# A minibinder on the helical face of a putative citrate lyase acyl carrier protein

The surface covered by this binder was mostly helical, with an exposed tryptophan, several small side chains and a scattering of arginines, bordered by a short stretch of loop and strand. It belonged to a putative citrate lyase acyl carrier protein from Propionibacterium acidifaciens. The binder, 64 residues long, met it with its second and third helices.

Target sequence: MSAVNAGSQLSGDVLVEIRSSSSVSVRVISPLGDQAERLIRELVNETLTQRGIDNVRIKILDNAASEWAVRARLATAFRRWREQRAPHD

Starting binder: SEKKEFKTIKEAVEFLKEKIKEKEKEKGRKLSKEELAELIEIIVERFPKEQAPKLLEELAKVLQ

Structure prediction before any mutation:
Amino acid sequence: MSAVNAGSQLSGDVLVEIRSSSSVSVRVISPLGDQAERLIRELVNETLTQRGIDNVRIKILDNAASEWAVRARLATAFRRWREQRAPHD
Amino acid sequence: SEKKEFKTIKEAVEFLKEKIKEKEKEKGRKLSKEELAELIEIIVERFPKEQAPKLLEELAKVLQ
Repeated sequence: MSAVNAGSQLSGDVLVEIRSSSSVSVRVISPLGDQAERLIRELVNETLTQRGIDNVRIKILDNAASEWAVRARLATAFRRWREQRAPHD
Repeated sequence: SEKKEFKTIKEAVEFLKEKIKEKEKEKGRKLSKEELAELIEIIVERFPKEQAPKLLEELAKVLQ
């Protein structure tokens, strides 16, 4: 139910939100416009494919983050999302 | 083995460089972008939140 978050909207950063879903959807908003949004969406789709994930809704609020910032924040968000879903021990 | 606490961005950058060398030697190959992103997230999460964008910028330069 609850979404997980990573990052921020500080300049040079990116805020990533992930929640469980029955399918995949990716929404990207960037002040740098459509080309930046497409590049970030491609990074997200690449990461989803590499991790074998097909059951999330992802929202990304970019503020001029580098590729590596996006990748790092995605990694954190996915780790938190998996931890939220982990079996109880 | 123990968690590393970073006091400066320079210290974090040097840690990343050393960790990459170590991991690539162990694996006998270059790290993937996913493996590099995971190393970066570990470093960034141990750094003050307000300085994270600057840290990310400097770490990205290492990965050119």

All structures and binding outcomes described here were computed, not measured. Every mutation was in the binder, and each variant was built from and compared with the current lead, initially the starting design.

## Helix 2 and its neighbours on helix 3

The first variant combined E34M and A37V. On helix 2, E34 had formed a salt bridge with target R51, while A37 lay against target R71. The variant came out ahead in the prediction and became the current lead. M34 rested on target Q50, and V37 reached target W68 as well as R71. Added nonpolar contact may have outweighed the lost salt bridge, although neither mutation could be credited alone.

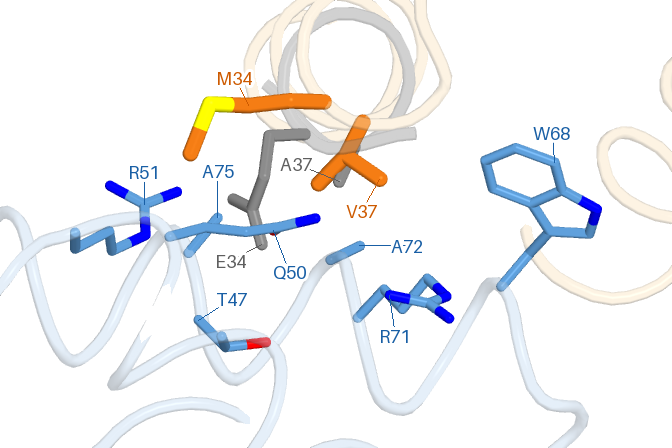
E34M and A37V near target Q50, R51, W68 and R71, with old side chains in gray, new ones in orange and target residues in blue. In every panel, a dashed line is a polar contact in that particular model; a bond that most other predictions lack is treated as absent in the text.

E50H and L56K altered helix 3, where E50 had only grazed target L10 and L56 had sat against target A69. The modelled interaction got much weaker, and no reliable arrangement of the complex emerged. Lysine probably suited the site poorly, since an alanine's methyl group offers nothing to compensate a charge.

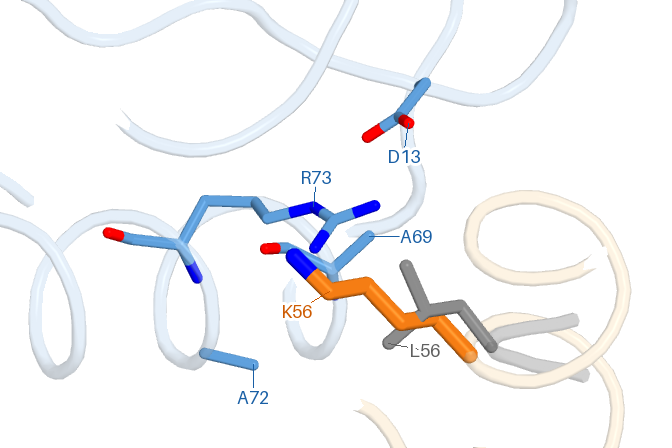
L56K superimposed on the earlier pose, beside target D13, A69, A72 and R73.

Next came E41Q with A60R. In the current lead, E41 lay against target A75 and T76, hydrogen-bonded to T76 and formed a salt bridge with target R79; A60 touched target W68. The pair was predicted to be very harmful, leaving the binder's placement uncertain. Glutamine removed the charge needed for the salt bridge, and arginine may have crowded the tryptophan.

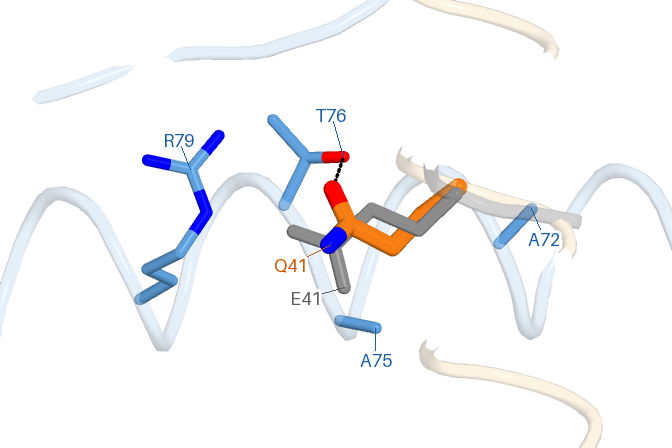
E41Q with target A72, A75, T76 and R79.

V37L and E45V replaced the valine touching target W68 and R71 and a glutamate paired with target R79 and R80. This variant fell far behind in the prediction, with no dependable binding geometry. Leucine may have been too long for position 37, or valine, a modest helix former, a poor substitute at 45.

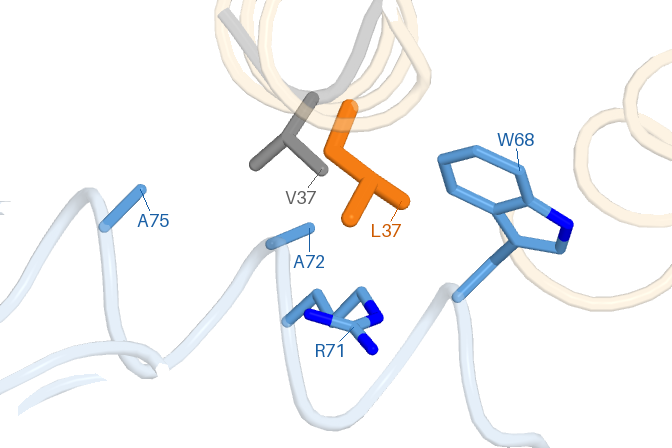
V37L overlaid on the earlier pose, near target W68, R71, A72 and A75.

E41R and A60S changed the glutamate at target T76 and R79 and the alanine against target W68. The modelled interaction became far weaker. S60 still touched W68 and gained a hydrogen bond to target S66. R41 lay along target A75, T76 and R79, but without the glutamate's hydrogen bond or salt bridge. Its positive charge beside R79 was a plausible cause of the decline.

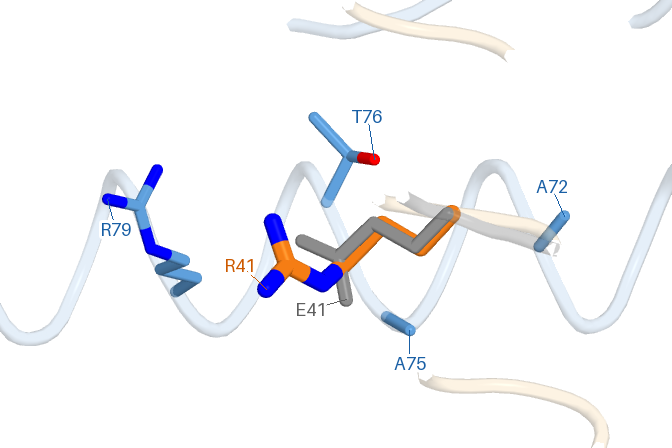
E41R facing target A75, T76 and R79.

V37T and E45L revisited the valine against target W68 and R71 and the glutamate bridging target R79 and R80. Together they were predicted to be helpful, and this variant became the current lead, retaining M34. T37 kept the contact with R71 but not W68, and L45 settled against target T76. Threonine is close to valine in size and may have tolerated an arginine neighbour well, while leucine could cover the methyl group of T76. Their separate contributions were unknown, but the salt bridges at position 45 appeared dispensable.

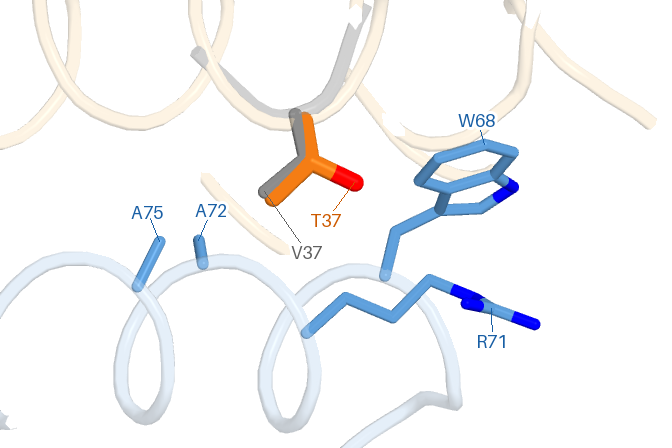
V37T beside target W68, R71, A72 and A75.

## Around target W68 and the T76–R79 patch

K33D was paired with K54D. On helix 2, K33 had formed a salt bridge with target E67 and touched target W68, while lying near the like charge of target R71; K54 had no persistent target contact. The prediction was essentially unchanged, so the current lead was kept. D33 still touched W68 and paired with R71, and D54 made no lasting contact. One salt bridge had apparently substituted for another.

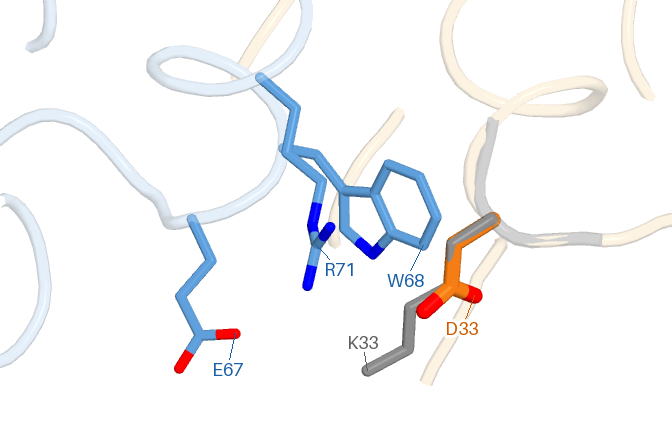
K33D among target E67, W68 and R71.

Another variant joined E41R to L63D. In the current lead, E41 hydrogen-bonded to target T76, including its backbone, and paired with target R79, while L63 on helix 3 leaned on target W68. The variant came out far behind in the prediction, and its position on the target was unresolved. Either charge reversal near R79 or a carboxylate against the aromatic ring could have been responsible.

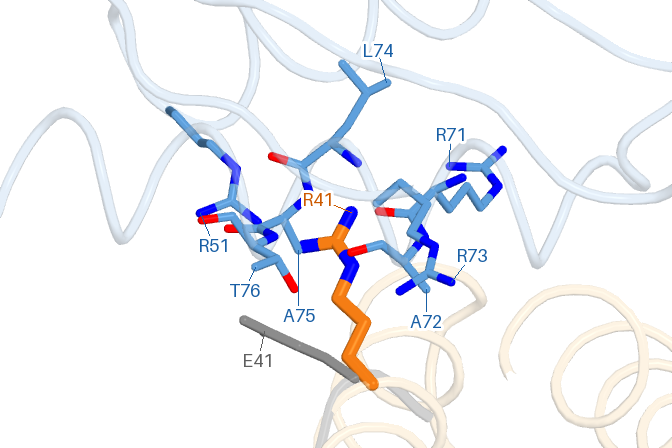
E41R placed on the earlier pose, near target R71, A72, A75 and T76.

A12L accompanied K33D in the following variant. A12, on helix 1, had no regular contact with the target, whereas K33 met target E67 and W68. The combination was predicted to be very harmful, and no convincing complex formed in the model. Interface contacts did not explain this. Because K33D had been tolerated alongside K54D, suspicion fell on the larger leucine, which might have disturbed the binder's own fold.

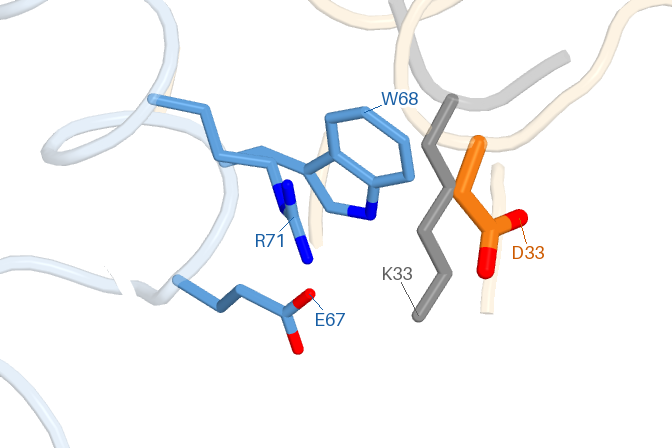
K33D superimposed on the earlier pose, with target E67, W68 and R71.

L36F and E41K replaced a leucine resting on target W68 and the glutamate engaging target T76 and R79. The modelled interaction weakened sharply, with no trustworthy placement of the binder. Phenylalanine can stack with tryptophan, but only given room and a suitable angle, which it may have lacked here. Lysine, meanwhile, would be expected to repel R79.

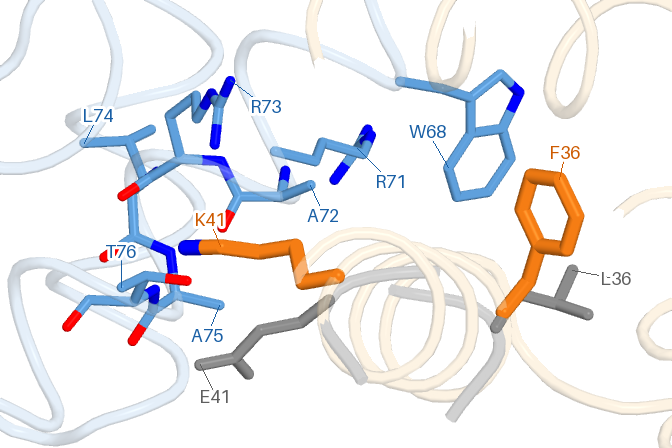
L36F and E41K overlaid on the earlier pose, near target W68, A72, A75 and T76.

E41R was then combined with L63M, again altering the partner of target R79 and a leucine against target W68. In the prediction this pair finished far behind, without a well-defined complex. Methionine preserves much of leucine's size and nonpolar character, so the arginine, now seen with three different companion mutations, was the likelier cause.

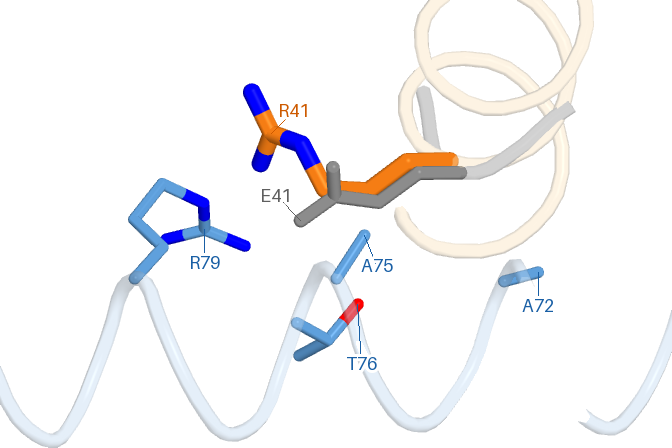
E41R placed on the earlier pose, beside target A72, A75, T76 and R79.

T37I and L45N changed the threonine against target R71 and the leucine against target T76. They were predicted to be strongly harmful. I37 touched target W68 and R71, as valine had, and N45 hydrogen-bonded to T76, so the new contacts alone did not account for the loss. Isoleucine may have been too bulky, or asparagine may have given up useful nonpolar cover and helix stability.

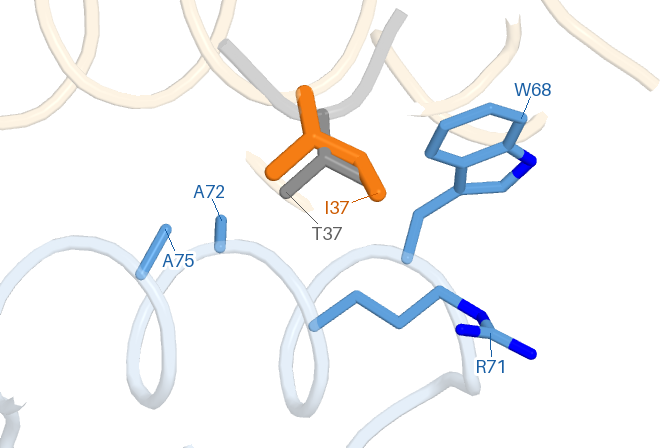
T37I next to target W68, R71, A72 and A75.

## Across the target helix from E67 to R79

E41L and L56N exchanged polarity at two sites: the glutamate at target T76 and R79, and the leucine on target A69. The modelled interaction got far weaker, and the binding arrangement became uncertain. Leucine could supply neither the hydrogen bonds nor the charge of E41, while asparagine probably covered A69 poorly.

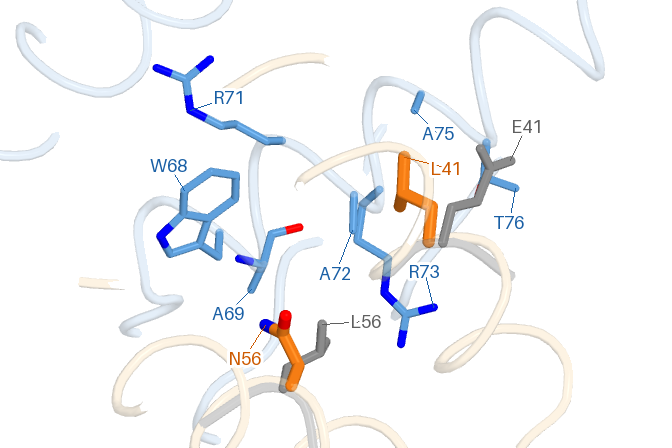
E41L and L56N superimposed on the earlier pose, near target A69, A72, A75 and T76.

L56Y and A60L enlarged two helix 3 residues, which had touched target A69 and W68, respectively. This variant trailed the current lead by a wide margin in the prediction and had no reliable placement. With E41 intact, the result pointed to a sensitivity of helix 3 itself, perhaps because the added bulk kept it from lying close to the target.

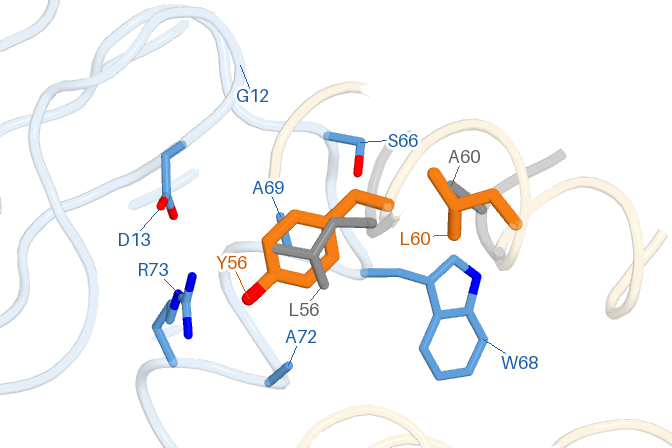
L56Y and A60L with target D13, S66, W68 and A69.

E41D and A60Q shortened the acid paired with target R79 and lengthened the residue touching target W68. The prediction marked them as very harmful, yielding no credible complex. Aspartate kept the negative charge but may have lacked the reach to engage both R79 and target T76. Crowding by glutamine at position 60 could equally have explained the result.

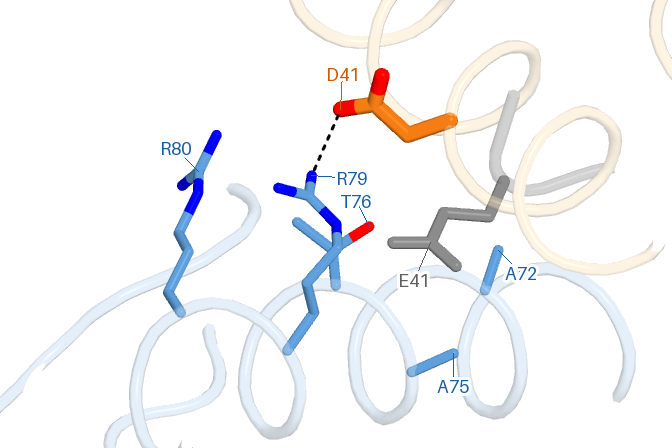
E41D near target A75, T76, R79 and R80.

E41I and E50K removed the glutamate bonded to target T76 and R79 and another that only brushed target L10. The variant came out far behind in the prediction, with the binder's position unsettled. Losing the polar contacts of E41 seemed the simpler explanation, although the earlier variant that changed E50 had also fared badly.

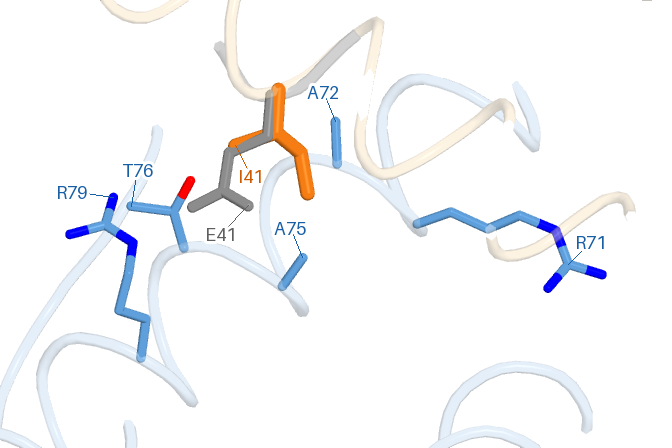
E41I overlaid on the earlier pose, beside target A72, A75, T76 and R79.

K33F and P53V affected opposite sides of the interface. K33 had met target E67 and W68, and P53, early in helix 3, had nestled against target L10, G12 and D13. The modelled interaction became much weaker, and no dependable geometry was found. Phenylalanine could form a salt bridge with neither of the target's nearby charges, and valine may have spoiled the proline's close fit or the local backbone shape.

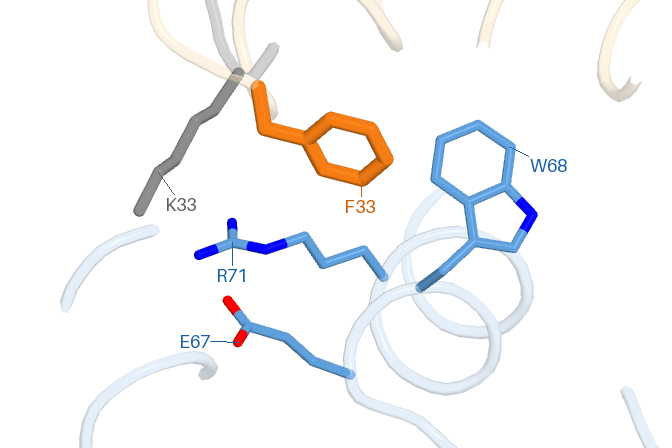
K33F among target E67, W68 and R71.

E41G and L56A cut back the side chains that had engaged target T76 and R79 and covered target A69. Their removal was predicted to be very harmful, leaving the complex poorly defined. Both sites probably lost contact, and glycine may also have loosened helix 2.

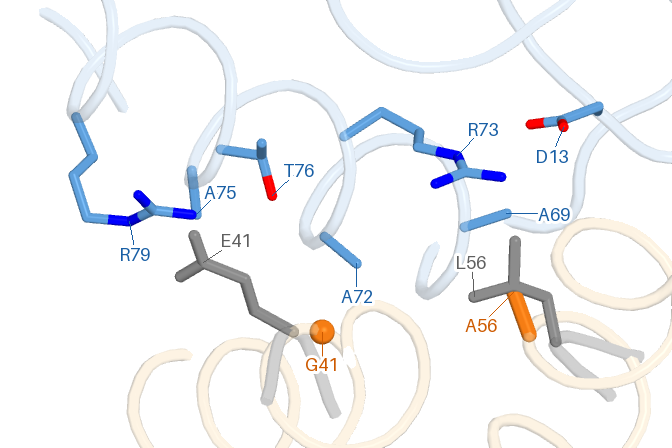
E41G and L56A placed on the earlier pose, near target A69, A72, T76 and R79.

K33D and T37A altered the lysine paired with target E67 and the threonine against target R71. The variant came out behind in the prediction, though not drastically. D33 touched target W68 and R71 and formed a salt bridge with the latter, while A37 stayed against R71. Binder residues I40 and E41 gained contact with target A72, but E41 lost its hydrogen bond to the backbone of target T76. Given the earlier tolerance of K33D, the smaller alanine may have let helix 2 shift unfavourably.

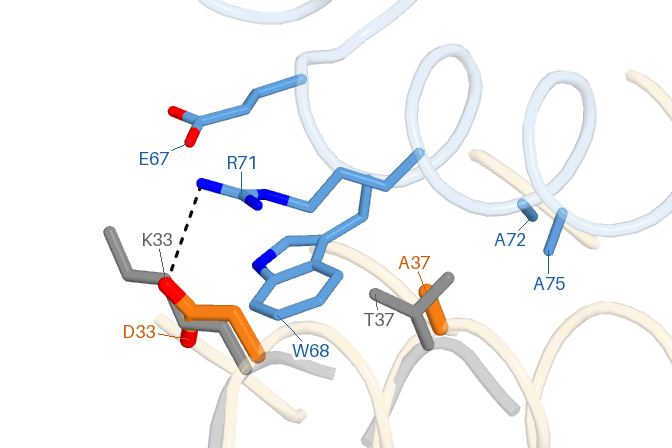
K33D and T37A with target E67, W68, R71 and A72.

## The interface as a whole

The best design overall was the V37T and E45L variant, which differed from the start by E34M, A37T and E45L. It came out far ahead of the starting design in the prediction, and its interface was modelled with confidence.

Final binder: SEKKEFKTIKEAVEFLKEKIKEKEKEKGRKLSKMELTELIEIIVLRFPKEQAPKLLEELAKVLQ

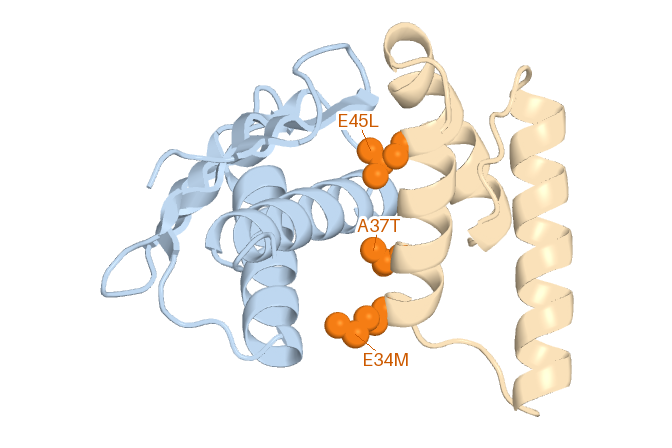
The final complex, with the target in pale blue, the binder in pale orange and side chains that differ from the start as orange spheres.

The predictions favored nonpolar cover for target W68, supplied by binder L36, I40, A60 and L63, with L56 on target A69 and P53 against the target's loop and strand. Beside this patch they favored binder E41, whose length and charge suited target T76 and R79. Every variant that replaced E41, L56 or A60 fell far behind, although each carried two mutations, so these preferences remained inferences.

Elsewhere on helix 2, the predictions favored methionine at 34 against target Q50, a compact threonine at 37 against target R71, and leucine at 45 against target T76. Position 33 appeared to accept lysine or aspartate, each finding an opposite charge. The changes to avoid, by these predictions, were a positive charge or any other replacement at 41, bulkier residues at 36, 37 or 60, and polar, much smaller or much larger substitutes for L56.